Student: The target is the archaeal heme-degrading monooxygenase HmoA: MINVGLYYKVKPGHEKDFESTFGNVVKLLKSGDTGFIDGKLYREVDDPSEYMIYTEWKDLESFEKFIKMKEYHETVDYGKTILETTPRHKIFGSSA

The starting minibinder is: EDRLDIIIRALEEIKNEGGEWVKYAAEEAIRAIKAMKERGDDDKEEVRRIVFRVAFSLLFSKSQ

Backbone model:
Amino acid sequence: MINVGLYYKVKPGHEKDFESTFGNVVKLLKSGDTGFIDGKLYREVDDPSEYMIYTEWKDLESFEKFIKMKEYHETVDYGKTILETTPRHKIFGSSA
Amino acid sequence: EDRLDIIIRALEEIKNEGGEWVKYAAEEAIRAIKAMKERGDDDKEEVRRIVFRVAFSLLFSKSQ
Repeated sequence: MINVGLYYKVKPGHEKDFESTFGNVVKLLKSGDTGFIDGKLYREVDDPSEYMIYTEWKDLESFEKFIKMKEYHETVDYGKTILETTPRHKIFGSSA
Repeated sequence: EDRLDIIIRALEEIKNEGGEWVKYAAEEAIRAIKAMKERGDDDKEEVRRIVFRVAFSLLFSKSQ
């Protein structure tokens, strides 16, 4: 079981769209046999355009299959999205 | 309830709640999964790929 933090900078004025989209993504990923377990949306206290999606996955392979879709979508015109920058992620294991 | 039916229901909710791009992506995924179900195809990797494509499109939408 692993946790992944996904970090987003949302274009001003698109925050509600991003929050709604997150809800739909969680529903969809939970409905499939994807290895996705759960996700929660956090907003930076001092910057309303900064978000973190904290996700939990069955294993690293399941998450890597999901992020691999990013490589297939790199040719998409990203400038028309609701995001200011390209999302980043960090993968976490448990600590003592 | 069949697992494909659960996925179809989740996609139907997304279709009804989203904008035009989201609706289009969900409709294509519903059609693909229904076709797999009708022909008795249980390729779990293909189902996962379809689900991931929609989820990824929602998080990284190309346009409005």

Tutor: Every structure and binding outcome here is a computed prediction, not a measurement.

Student: What does F52L, in the binder's third helix, do?

Tutor: Predicted affinity rises, making this the current lead. Leucine keeps phenylalanine's packing against target Thr34, Lys65, Phe66 and Met69, though it loses Leu29 and Trp57. The smaller hydrophobic group may let the helix settle better, since binder Arg48 gains a salt bridge to target Asp33.

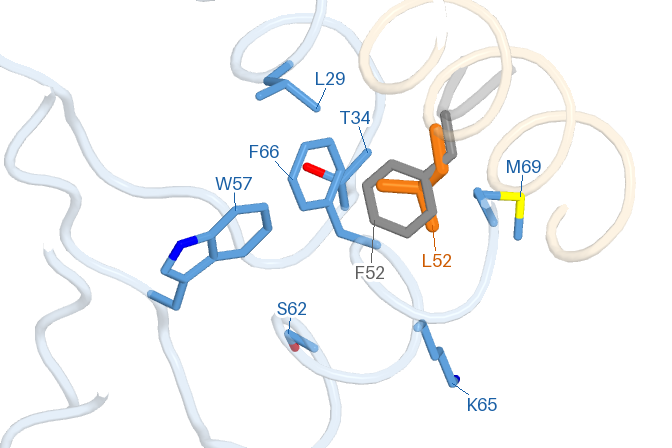
F52L beside target Thr34, Phe66 and Met69, with the old side chain gray, the new one orange and target residues blue. These views use one predicted model apiece and draw its polar contacts as dashes; the discussion ignores those that don't recur across predictions.

Student: And F60A, further along that helix?

Tutor: Predicted affinity falls sharply, so Phe60 stays. Its ring lies against target Leu6, Phe66, Ile67 and Pro87, whereas alanine only grazes Asp77 and Pro87. In this pose, little seems to replace the lost hydrophobic surface.

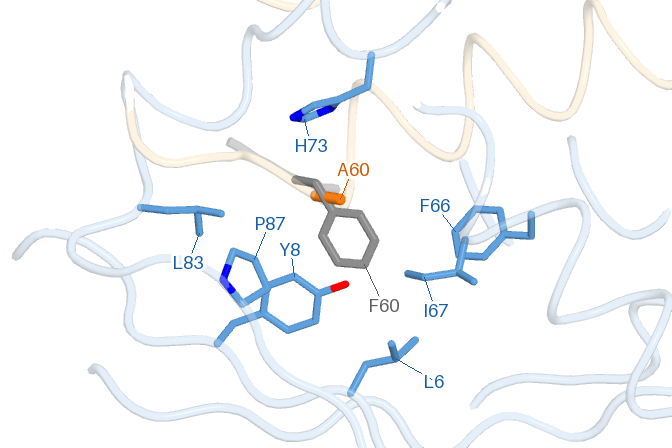
F60A near target Leu6, Phe66, Ile67 and Pro87.

Student: What about V51I, also in helix 3?

Tutor: Predicted affinity holds steady, and the lead keeps valine. Both branched side chains meet target Leu28, Leu29 and Thr34; isoleucine loses Gly32, and its extra carbon finds no new partner.

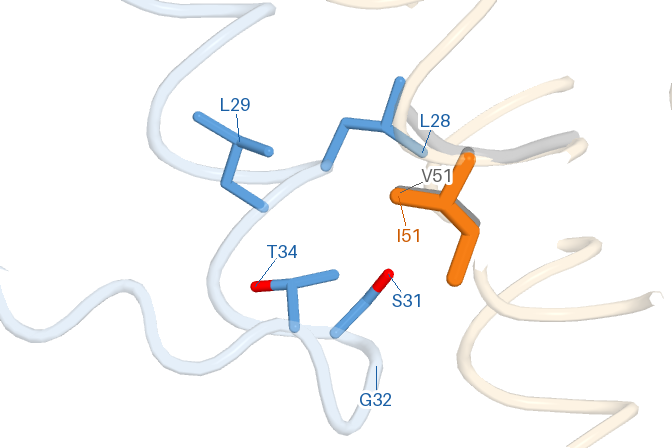
V51I with target Leu28, Leu29 and Thr34.

Student: Suppose we combine E17Y in helix 1 with R48W and R53N in helix 3?

Tutor: Predicted affinity falls steeply, and all are dropped. In the lead, Glu17 hydrogen-bonds to target Asn24, Arg48 pairs with Asp33, and Arg53 brushes Met69. Losing those polar bonds could matter, but the mutant has no reliable pose, and no single mutation can be blamed.

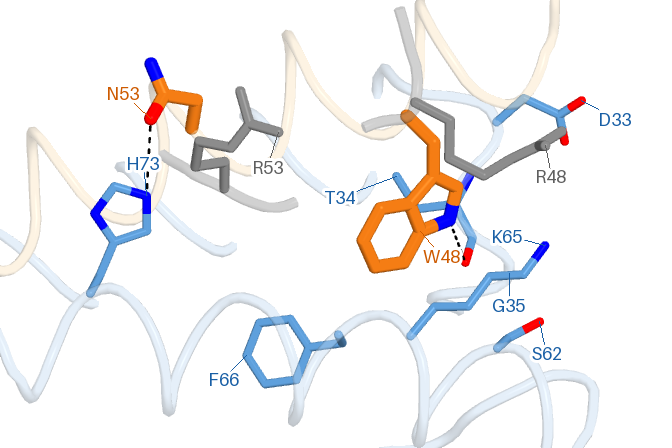
R48W and R53N near target Asp33, Thr34 and Lys65.

Student: How does L58M, in helix 3, fare?

Tutor: There is no real change in predicted affinity, so leucine remains. Methionine keeps target Val25 and trades Tyr78 for Thr21, apparently an even exchange.

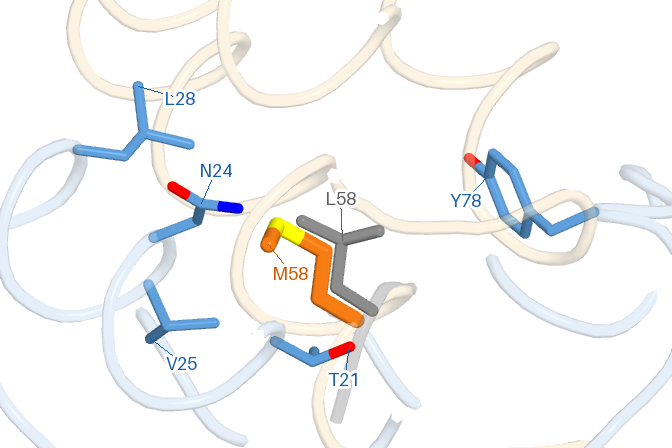
L58M among target Thr21, Val25 and Tyr78.

Student: And K62F, at the end of that helix?

Tutor: Predicted affinity rises, and this becomes the lead. Lysine offered a backbone hydrogen bond to target Asp77. The pose now shifts: phenylalanine nestles against target Tyr8, Val10, Asp17, Phe18 and Thr21, while its backbone bonds to Tyr8 and Lys11. Binder Leu59 also moves from target Val25 to Phe18, Phe22 and Ile53. Covering this aromatic-rich patch probably explains the gain.

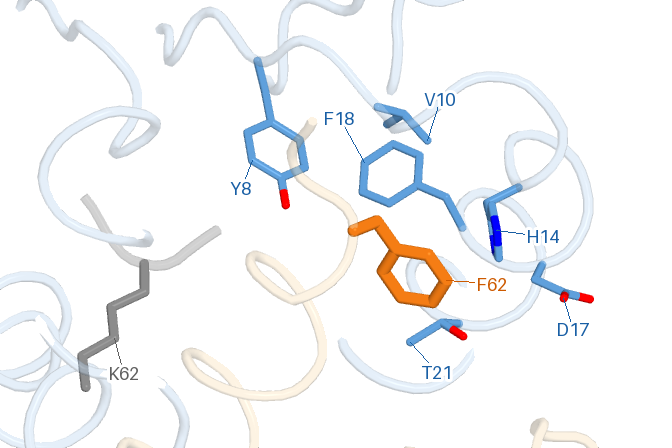
K62F near target Tyr8, Val10 and Phe18, with the old binder laid onto the new pose.

Student: What happens with A10Y in helix 1 plus L59I in helix 3?

Tutor: Predicted affinity stays about level, and neither is kept. Tyrosine extends alanine's contact with target Leu28 to Lys27 and Ser31. Isoleucine keeps target Phe22, exchanges Phe18 and Ile53 for Val25, and makes a backbone bond to Tyr8. Binder Glu13 loses its salt bridge to target Lys27, so gains and losses may cancel.

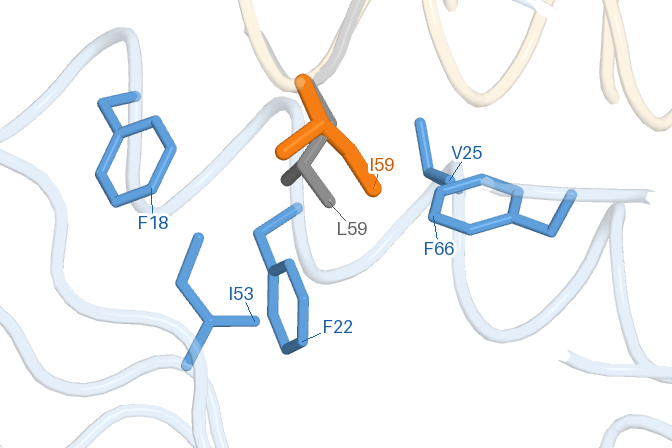
L59I with target Phe18, Phe22, Val25 and Ile53.

Student: What about R48K alone?

Tutor: It leaves predicted affinity essentially unchanged, and arginine stays. Lysine still rests on target Thr34, near the like-charged Lys65. Arginine's hydrogen bond to the backbone of target Asp33 disappears, suggesting that it contributes little.

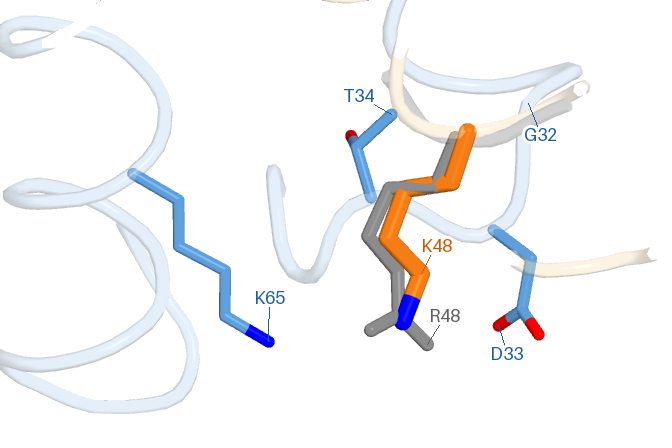
R48K near target Asp33, Thr34 and Lys65.

Student: And I6L, in helix 1?

Tutor: Predicted affinity hardly moves, so Ile6 remains. Either side chain only skims target Ser31, as expected at the rim of an interface.

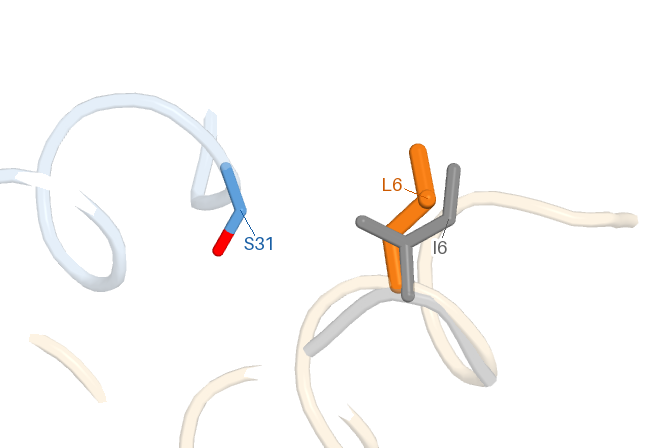
I6L beside target Ser31.

Student: How about A10V together with I33L, in helix 2?

Tutor: Predicted affinity rises, and both enter the lead. Valine adds target Lys27 to alanine's contact with Leu28, while binder position 33 has no consistent target contact either way. Better packing by Val10 is plausible, but an indirect effect of Leu33 cannot be excluded.

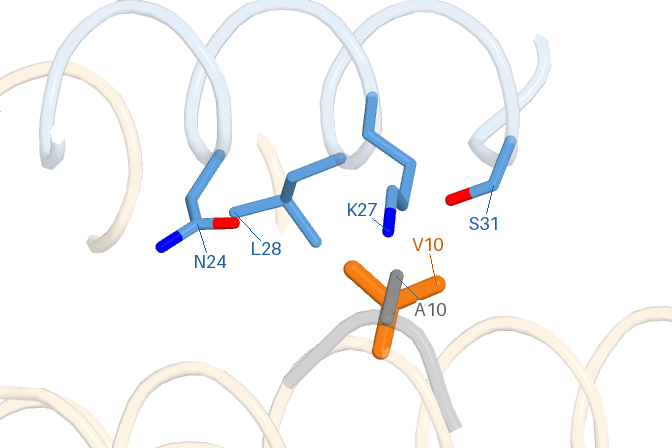
A10V next to target Lys27 and Leu28.

Student: What does L52P do?

Tutor: It brings a large fall in predicted affinity and is discarded. Proline keeps target Thr34 and Phe66 but loses leucine's contacts with Lys65 and Met69. Lacking a backbone amide hydrogen, it may also distort helix 3.

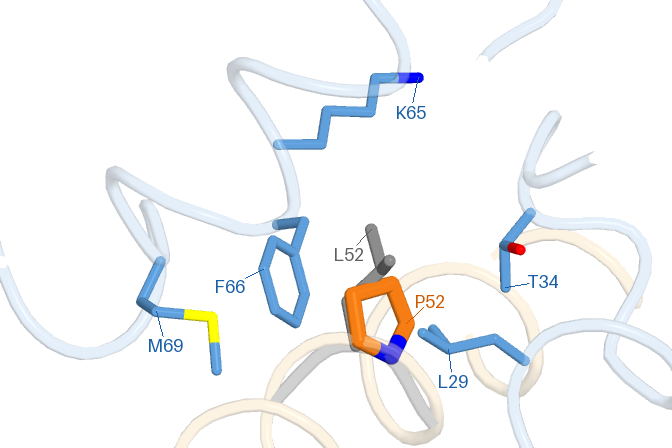
L52P among target Thr34, Lys65, Phe66 and Met69.

Student: And E13Y in helix 1, with L52S and R53Y?

Tutor: Predicted affinity falls a long way, so the lead stands. Tyr13 gives up glutamate's salt bridge to target Lys27. Ser52 retains only target Met69 from leucine's patch, and Tyr53 meets Tyr72 and His73 where arginine met Met69 and Tyr72. A small polar residue probably suits position 52 poorly, though these effects cannot be separated.

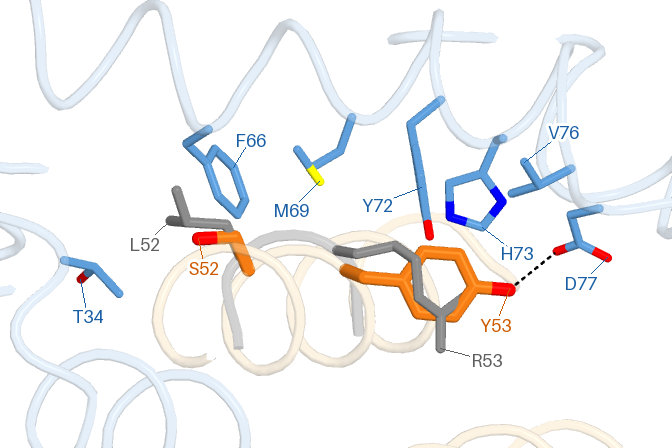
L52S and R53Y near target Phe66, Met69, Tyr72 and His73.

Student: What about I7V, in helix 1?

Tutor: Predicted affinity is much the same, and isoleucine is retained. The shorter valine keeps target Ser31 and loses Gly32, evidently a minor contact.

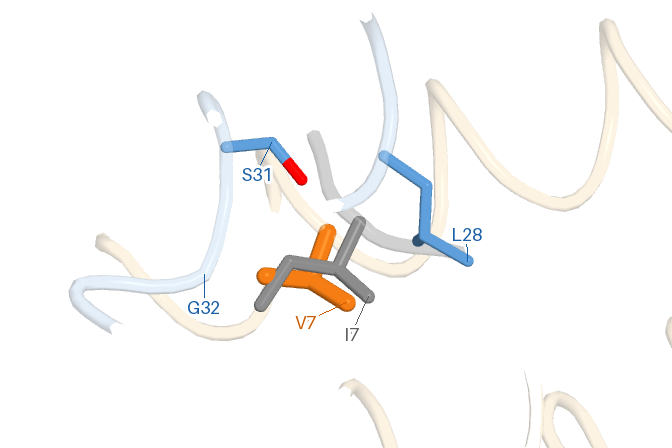
I7V beside target Ser31 and Gly32.

Student: How does E28R in helix 2 fare with V54T and F60A?

Tutor: Predicted affinity rises, and the lead takes all three. Binder position 28 makes no lasting target contact before or after. Thr54 presses on target Leu28, which valine only brushed. Ala60 meets target Glu84, giving up phenylalanine's contacts with Tyr8, Ile53, Phe66 and Pro87.

F60A alone was costly, but that preceded the pose shift. Now binder Phe56 reaches target Pro87 and binder Leu59 reaches Tyr8, perhaps compensating. No one mutation can take the credit.

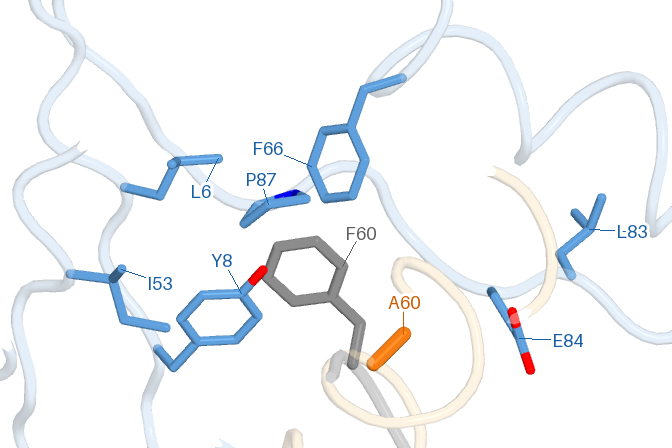
F60A near target Tyr8, Phe66, Glu84 and Pro87.

Student: And K44R with F56V, both in helix 3?

Tutor: Predicted affinity falls, and neither is adopted. Arg44 just reaches target Asp33, where lysine had no steady partner. Val56 keeps target Phe66 and Met69 but loses the ring's reach to Ile67, Lys70 and Pro87, the likelier cause.

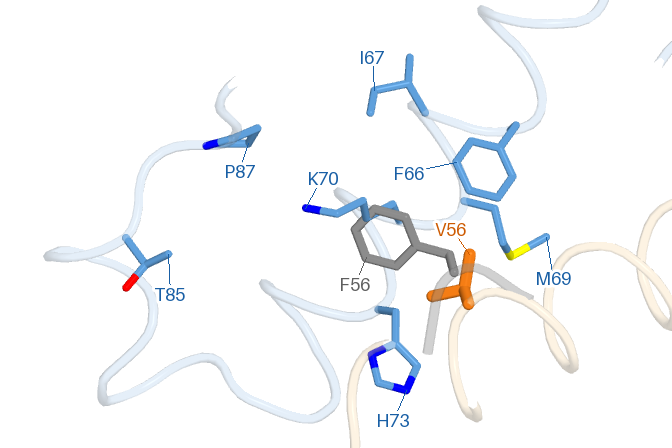
F56V with target Phe66, Ile67, Met69 and Pro87.

Student: What if F56V comes with I7V and S57A?

Tutor: The fall in predicted affinity is large, so the lead is unchanged. Val56 touches target His73 but again misses Ile67 and Pro87. Val7 loses target Gly32, and position 57 trades a faint contact with Glu84 for one with His73. Binder Val10 and Ile14 also leave target Leu28, which may deepen the loss.

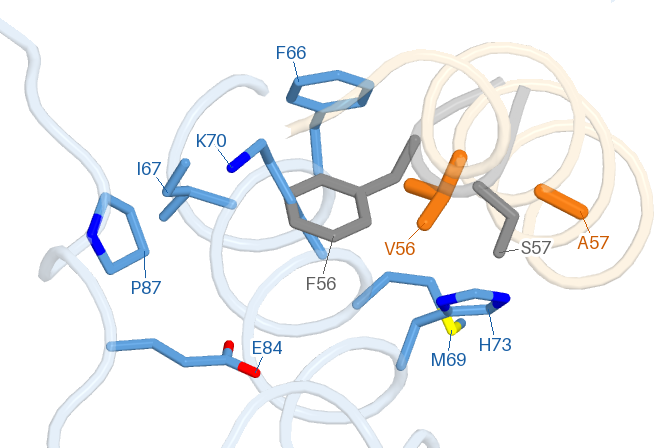
F56V and S57A near target Phe66, His73, Glu84 and Pro87.

Student: And F56V with E38R, in helix 2?

Tutor: Predicted affinity falls, and both are left out. Position 38 has no stable target contact with either charge. Val56 keeps only target Phe66 and Met69, and binder Glu45 loses its salt bridge to target Lys65. F56V never appears alone, but its recurring losses suggest that valine is too small here.

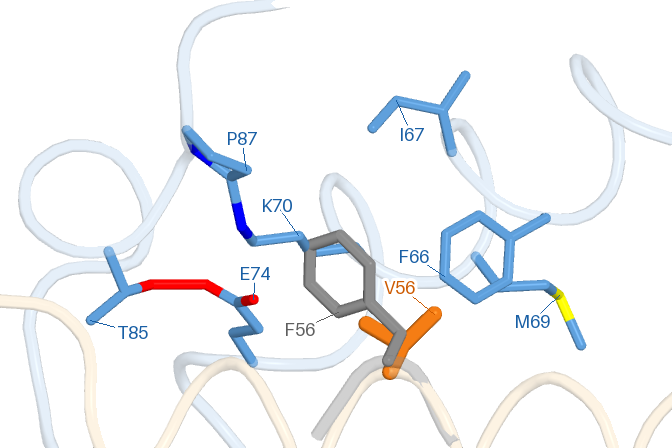
F56V beside target Phe66, Met69, Lys70 and Pro87.

Student: Which design comes out best overall?

Tutor: The one carrying A10V, E28R, I33L, F52L, V54T, F60A and K62F, with a confidently modelled interface and predicted affinity far above the start: EDRLDIIIRVLEEIKNEGGEWVKYAAERAIRALKAMKERGDDDKEEVRRIVLRTAFSLLASFSQ

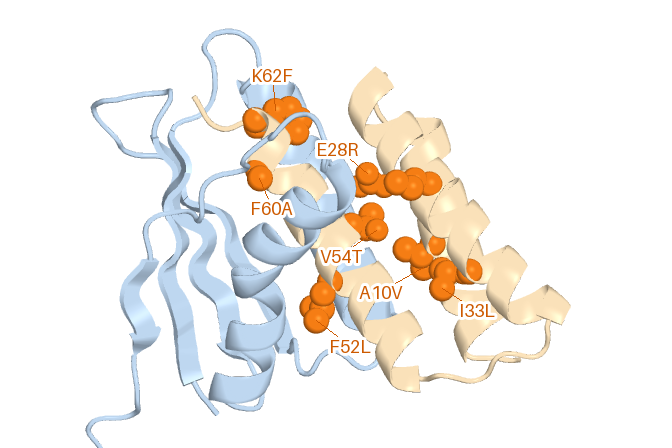
The final complex, with the target pale blue, the binder pale orange and side chains that differ from the start as orange spheres.

Student: So what does this target want from a binder?

Tutor: The predictions favor a hydrophobic face on helix 3. They prefer leucine at 52, against target Thr34, Phe66 and Met69; a large ring at 56, reaching Ile67 and Pro87; and phenylalanine at 62, by Phe18 and Thr21. Aliphatic residues at binder positions 51, 58 and 59 cover the surface around target Val25, Leu28 and Leu29. Helix 1 adds Val10, Leu11 and Ile14 against target Leu28, while binder Glu13, Glu45 and Arg48 pair with target Lys27, Lys65 and Asp33.

Conservative swaps at binder positions 6, 7, 48, 51 and 58 make little predicted difference. Avoid proline at 52, and be wary of serine there or valine at 56. Removing the ring at 60 looks favorable only in combination, where neighboring residues cover part of the surface it leaves.